Scientist: The target is a CheW-like domain-containing protein from Clostridia, possibly just one domain of it, and the binder is a nanobody.

The target sequence is: MQELLNHQYIVFQILDEKYALKILDIYEIIKLQKITTVSNTKGFLEGVINLRGKIVPIVNVHKRFGIPSYKISKSTRIVVVKPRDEMIGIIVDGVNQVVKFKDVQPSLDIVSGIEGTYFEGMGVTSEGVVNIMNIDKVLYEE

The starting nanobody is: DVQLQESGGGLVQAGGSLRLSCAASGSTFGVRLDGWWRQAPGKEREFVARIFSDGLTLLADSVKGRFTISIDSAENTLALQMNRLKPEDTAVYYCFAKGDRAYWGQGTQVTVSS

In silico complex, binder last:
């Protein structure tokens, strides 16, 4: 918990919930662009994009979390991360702000219908809680 | 190999302005200037501002409304315009770039006197 307090976080939105990733873990943020569909057994993989000559797989976090509603808007972004030295993009509904949490609490066992193991903790702000995403578990865990 | 060189730091009175600049040199293919971080004496390095390829900018809450980040793609330089400077802004400011790995400049000192 103390290590989580030593970082600044980018806060982004998926539906009505706020999530966070360490700002240092963000490789790039881009506007939603056309995604080339690929044949795949995992429904949450939307496809790939070409990012300056590199093929980047794109994960739809709504589908990854089993969220039934999904609406593209002008605020929709692809947040590119580089876990295990491989670029992967996640689709989010918007990017809000950069914060440093003054308090962090353990994740609940269930967070909005999502298993709490996908999160490292909850950052506390004056406007509520922000779920700190464990990007490795979101992208790689079955 | 890539080197980042910051410039534009110095001593300024509170309420004043400075403009920092960062240029990349060397083997810069595939390297993108990304943002600014700062480190005050006795404190950890903290995020100040980033600019992304789609033009989205993010600033730390402590500098929002006072600092502006920009990139000159023709000159391949990254700038940080710092207005209404406060003594709390005193720090070494580091340029940051991404490519095959993270690249950091050596820093430029900004000192804001009251």
């Amino acid at each position: 918990m103390q290590e989580l307090l030593n970082h600044q976080y980018i806060v982004f939105q998926i539906l009505d919930e706020k999530y966070a990733l360490k700002i240092l873990d963000i490789y790039e943020i881009i506007k939603l662009q056309k995604i080339t569909t690929v044949s795949n057994t995992k429904g949450f993989l939307e496809g790939v994009i070409n990012l300056r000559g590199k093929i980047v797989p794109i994960v739809n976090v709504h589908k990854r979390f089993g969220i039934p509603s999904y609406k593209i808007s002008k605020s929709t972004r692809i947040v590119v991360v580089k876990p295990r030295d491989e670029m992967i993009g996640i689709i989010v509904d918007g990017v809000n702000q950069v914060v440093k949490f003054k308090d962090v609490q353990p994740s609940l066992d269930i967070v909005s219908g999502i298993e709490g193991t996908y999160f490292e903790g909850m950052g506390v702000t004056s406007e509520g809680v922000v779920n700190i995403m464990n990007i490795d578990k979101v992208l790689y865990e079955e | 190999d890539v080197q980042l060189q910051e410039s534009g730091g110095g001593l300024v009175q509170a309420g004043g302005s400075l403009r920092l600049s960062c240029a990349a040199s060397g083997s810069t293919f595939g390297v993108r200037l990304d943002g600014w971080w700062r480190q005050a004496p006795g404190k950890e390095r903290e995020f100040v501002a980033r600019i992304f390829s789609d033009g989205l900018t993010l600033l730390a809450d402590s500098v929002k409304g006072r600092f502006t980040i920009s990139i000159d793609s023709a000159e391949n330089t990254l700038a940080l315009q710092m207005n209404r400077l406060k003594p709390e802004d005193t720090a070494v400011y580091y340029c940051f770039a991404k490519g095959d790995r993270a690249y950091w400049g050596q820093g430029t000192q900004v000192t804001v006197s009251s």

What is the site like?

Colleague: It is mostly strands, with helix and loop residues alongside. Hydrophobic target residues such as I23, L24, I26 and I29 lie near Y27 and the charged E28, R52 and K82. All the structures and binding outcomes we discuss are computed predictions, not measurements.

Scientist: How should the mutant with F to W at binder position 52 rank against the start?

Colleague: Below it in predicted binding, so the start remains the reference, meaning our best design so far. The swap enlarges an aromatic side chain in the CDR2 loop. Neither version is placed reliably on the target, so contacts cannot explain the drop.

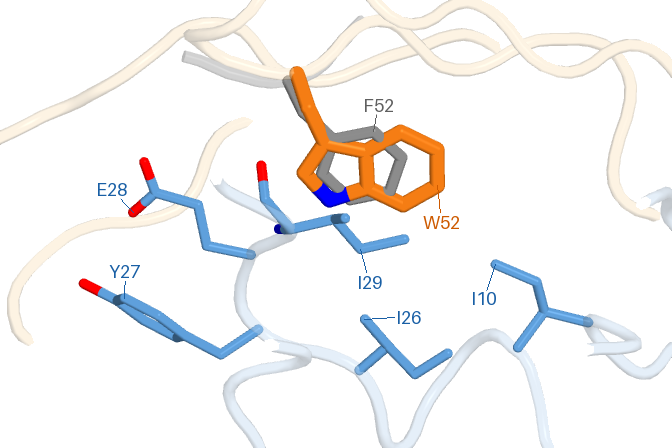
F to W at position 52, with the old side chain gray, the new one orange, and target I10, I26, Y27, E28 and I29 blue. Here and below, any dashes link polar atoms that lie close in one sampled model; the text follows the consensus of the predictions, so the two can differ.

Scientist: Can I order D to Q at position 100 without worrying about losing binding?

Colleague: Yes, predicted binding holds about steady. This removes a negative charge from CDR3, but the nanobody still has no dependable pose, so the tie says little. The reference stays.

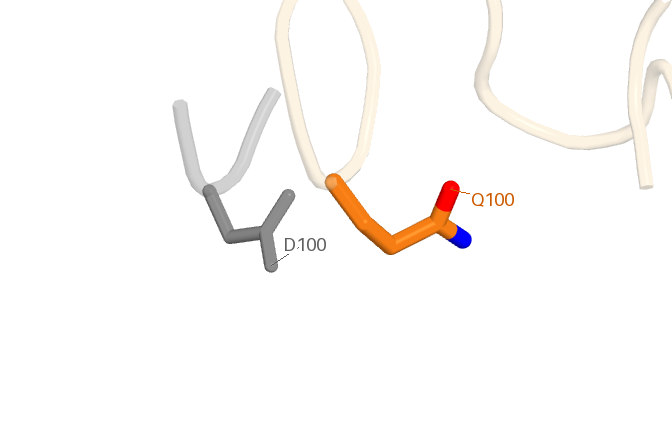
D to Q at position 100, with no target residue near enough to draw.

Scientist: With F to P at position 52 and D to S at position 54, would the complex be more or less stable?

Colleague: Less stable, as modelled, and neither swap is kept. CDR2 loses an aromatic ring and a charge while gaining a proline, which restricts the backbone. The placement is uncertain before and after, and neither swap can be singled out.

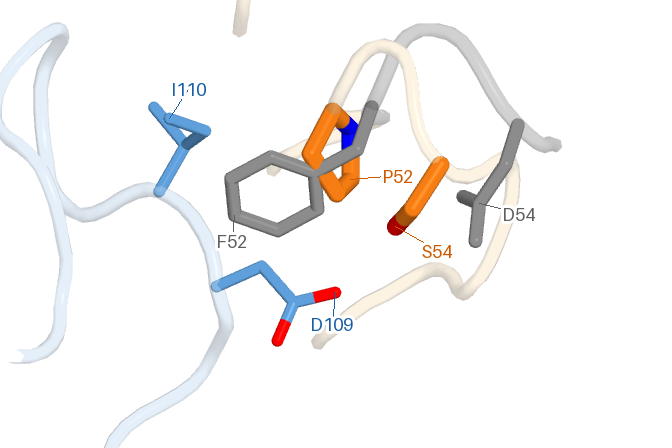
F to P at position 52 and D to S at position 54, with the old binder laid onto the new pose near target D109 and I110.

Scientist: Suppose someone swaps only D to P at position 54. Is that an upgrade?

Colleague: No, a predicted downgrade, so it is dropped. Proline may constrain CDR2 unhelpfully, but there is no trustworthy pose to check that against.

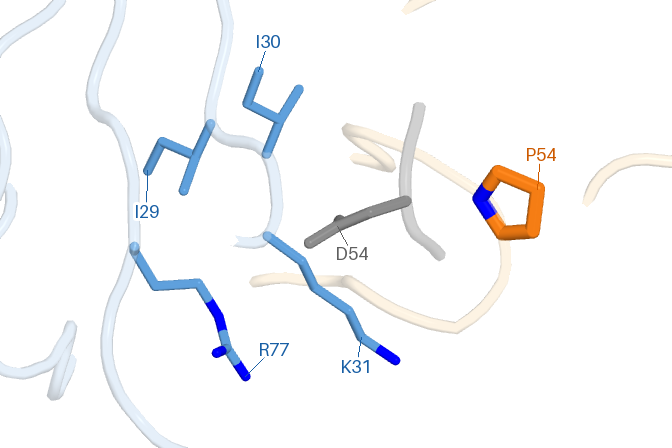
D to P at position 54, with target I29, I30, K31 and R77.

Scientist: Does binding rise after D to Y at position 34?

Colleague: No, it is predicted to fall, and we stay with the start. A small acidic residue in CDR1 becomes a large aromatic one. Neither version docks convincingly, leaving the cause open.

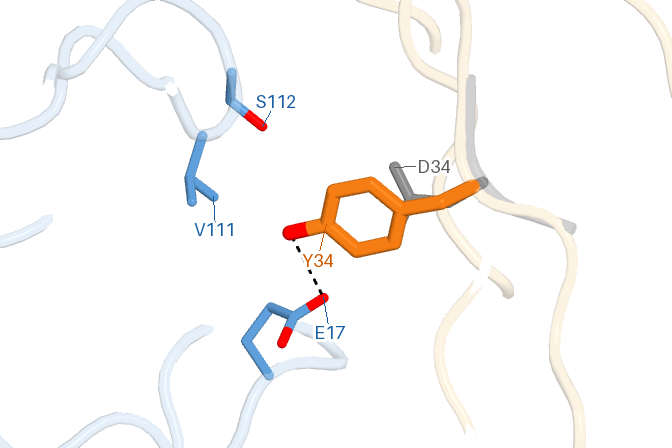
D to Y at position 34, with the old binder laid onto the new pose near target E17, V111 and S112.

Scientist: Where does G to I at position 99 rank?

Colleague: Far above the reference in predicted binding, so this mutant replaces it. The nanobody now takes a defined pose, yet its I99, in CDR3, only grazes target Y27 and M87. That hardly explains so large a gain. Glycine is very flexible, so a branched residue may help by steadying the loop.

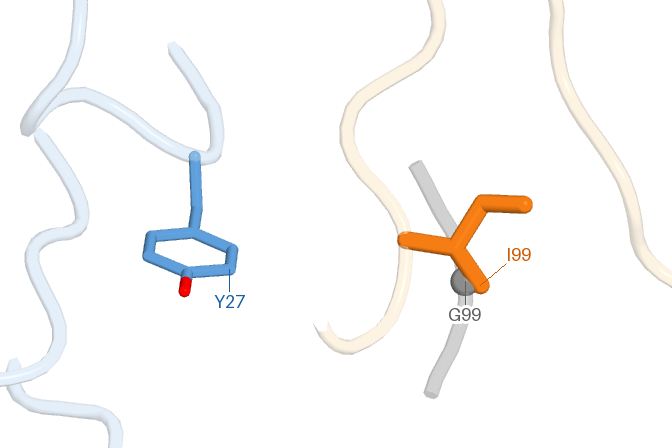
G to I at position 99, with target Y27.

Scientist: Can I add D to E at position 54 and K to Y at position 98 without losing binding?

Colleague: Yes, binding is expected to improve, and both swaps enter the reference. Like the aspartate before it, binder E54 rests against target I30 and hydrogen bonds to the backbone of K31, but the salt bridge to target R77 is gone. In CDR3, Y98 keeps the lysine's packing against target I26 and Y27 while losing its hydrogen bond to the L24 backbone.

Elsewhere, binder R32 gains a hydrogen bond to the backbone of target Y27, binder S53 gains one to target R52, and binder L56 leaves target V95. A ring may suit the I26 and Y27 surface better than lysine does, but the swaps arrive together, so neither gets sole credit.

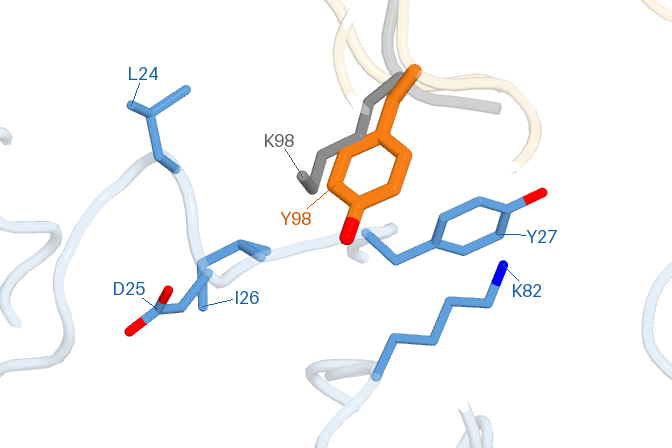
K to Y at position 98, with target L24, D25, I26, Y27 and K82.

Scientist: If R to N at position 50 goes in, is the complex more or less stable?

Colleague: Far less stable in the prediction, so arginine stays. Binder R50, in CDR2, hydrogen bonds to the target backbone at I23 and I26. With asparagine the nanobody no longer has a reliable placement, perhaps because the shorter, neutral side chain cannot make those bonds.

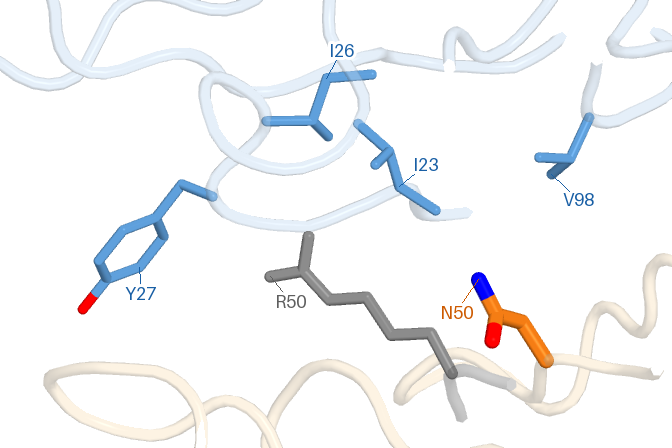
R to N at position 50, with target I23, I26, Y27 and V98.

Scientist: Would I to V at position 99 be an upgrade?

Colleague: No, more of a wash in computed binding, and the reference keeps isoleucine. Both side chains only brush target Y27 and K82. Both also branch close to the backbone, which fits the idea that this position shapes the loop.

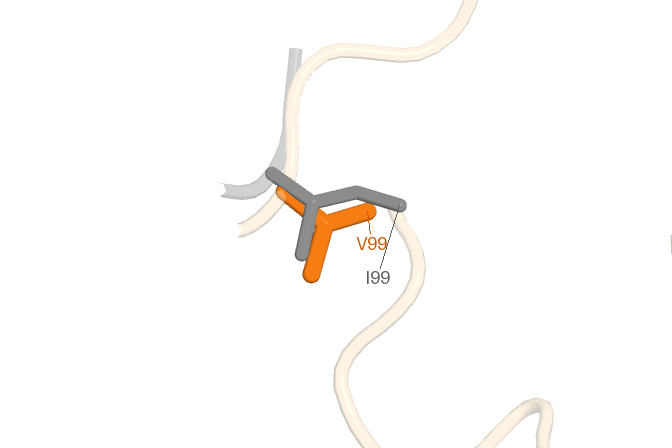
I to V at position 99, with no target residue close enough to show.

Scientist: Does binding rise with R to V at position 32?

Colleague: No, predicted binding falls, so the swap is set aside. Binder R32, in CDR1, forms a salt bridge with target E28 and a hydrogen bond to the Y27 backbone, although it sits near the like-charged target R52. Valine makes no lasting contact. Losing those attractions apparently outweighs any relief from repulsion.

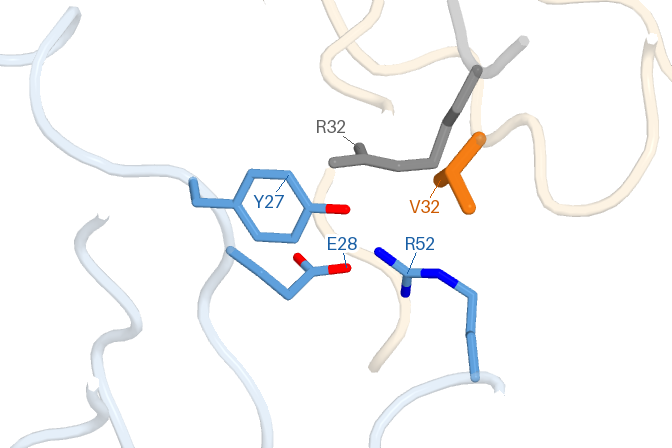
R to V at position 32, with target Y27, E28 and R52.

Scientist: How does D to N at position 34, together with Y to Q at position 98, rank?

Colleague: Below the reference in the prediction, and neither is carried forward. Position 34 has no consistent target contact either way. Binder Q98 still lies against target Y27 but loses I26. Binder R32 also gives up its bonds to target E28 and the Y27 backbone, settling against target R52 instead. Either swap could contribute.

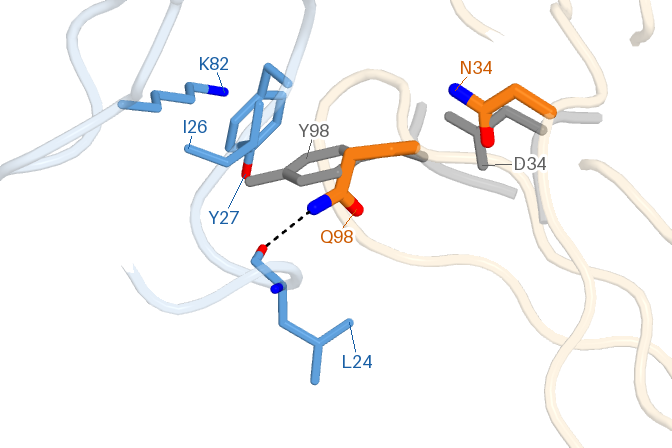
Y to Q at position 98 and D to N at position 34, with target L24, I26, Y27 and K82.

Scientist: Can I order R to F at position 50 without worrying about binding?

Colleague: No, predicted binding drops sharply, and the reference stands. The phenylalanine ring cannot donate arginine's hydrogen bonds to the backbone of target I23 and I26, and the pose becomes uncertain. Since asparagine fares badly too, the position probably needs both reach and hydrogen bond donors, and perhaps the charge.

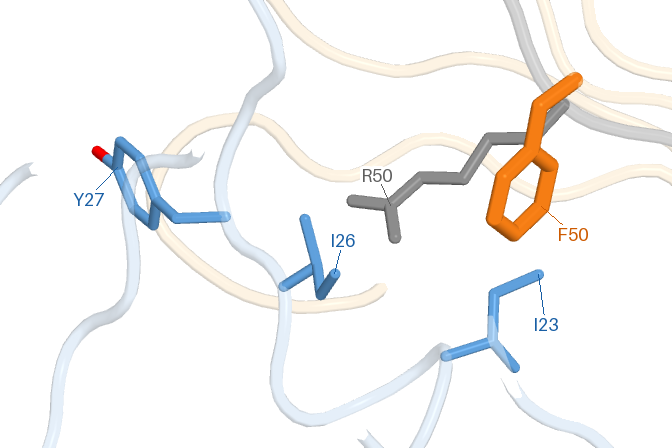
R to F at position 50, with target I23, I26 and Y27.

Scientist: Would D to W at position 100 make the complex more or less stable?

Colleague: Much less stable, as modelled, so aspartate stays. The binder backbone here hydrogen bonds to target K82 in both versions, and tryptophan adds packing against target K54 and M87, so the contacts do not explain the loss. The bulk may strain the loop, or a negative charge may help near those lysines. The earlier glutamine tie, lacking a settled pose, cannot decide this.

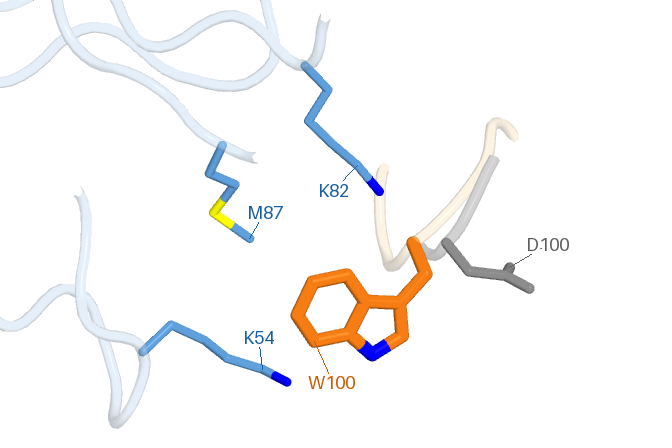
D to W at position 100, with target K54, K82 and M87.

Scientist: Suppose someone swaps A to P at position 102. Is that an upgrade?

Colleague: Yes, a predicted upgrade, and it joins the reference. Alanine at this CDR3 position has no persistent contact, whereas proline sits against target L24. Its ring plausibly covers more of that hydrophobic side chain and may also stiffen the loop.

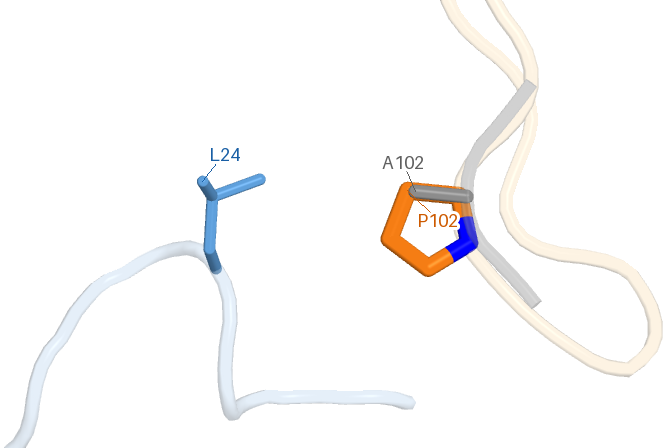
A to P at position 102, with target L24.

Scientist: Does binding rise after Y to Q at position 98 on its own?

Colleague: No, it falls in the prediction, so tyrosine stays. Glutamine again keeps contact with target Y27 and loses I26. With the swap isolated, this suggests that the broad ring helps by covering both.

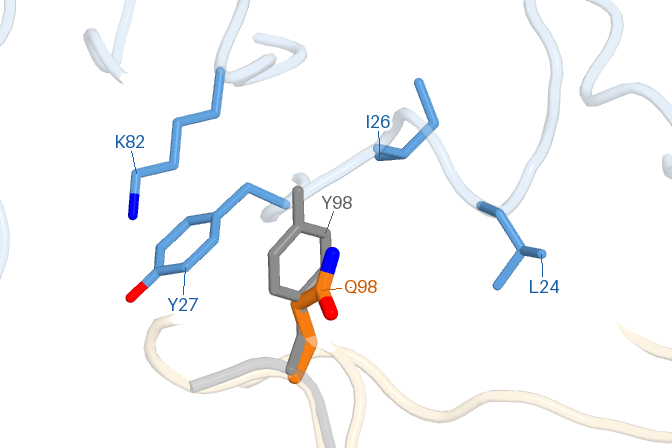
Y to Q at position 98, with target L24, I26, Y27 and K82.

Scientist: Which design comes out best overall?

Colleague: The one combining D to E at position 54, K to Y at position 98, G to I at position 99 and A to P at position 102. Its predicted binding is far better than the start's, and its interface is confidently modelled.

Its sequence is: DVQLQESGGGLVQAGGSLRLSCAASGSTFGVRLDGWWRQAPGKEREFVARIFSEGLTLLADSVKGRFTISIDSAENTLALQMNRLKPEDTAVYYCFAYIDRPYWGQGTQVTVSS

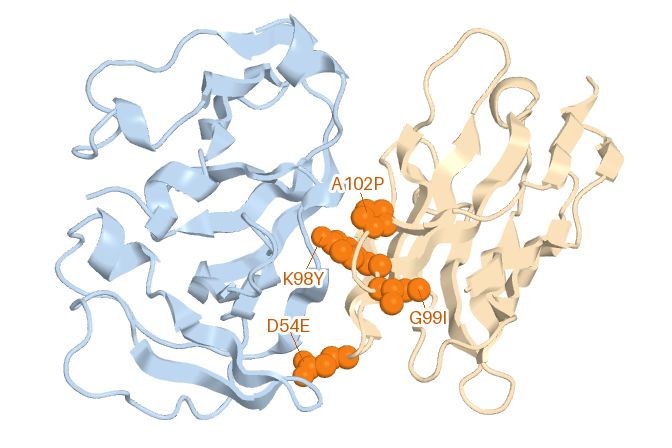
The whole final complex, with the target pale blue, the binder pale orange, and side chains that differ from the start as orange spheres.

Scientist: So what does this target want from a binder?

Colleague: The predictions favor hydrophobic cover combined with hydrogen bonds to the target's backbone. Binder W37, F96, P102 and W104 gather around target L24. Binder F47 meets target Q8, I23 and V98, while binder L56 covers target I29 and binder L58 covers target I10 and V98. Of these binder positions, only 102 is probed by a swap. Aromatic rings also suit the site, with binder Y98 across target I26 and Y27, and binder F52 against target I26, E28 and I29.

For polar contacts, they favor arginine at binder position 50 to reach the backbone of target I23 and I26, and arginine at 32 to pair with target E28. Binder S53 hydrogen bonds to target E28 and R52, and binder E54 to the backbone of target K31. Position 99 does well with isoleucine or valine, probably for loop shape.

They argue most strongly against asparagine or phenylalanine at binder position 50, glycine at 99 and tryptophan at 100, and also against valine at 32 and glutamine at 98.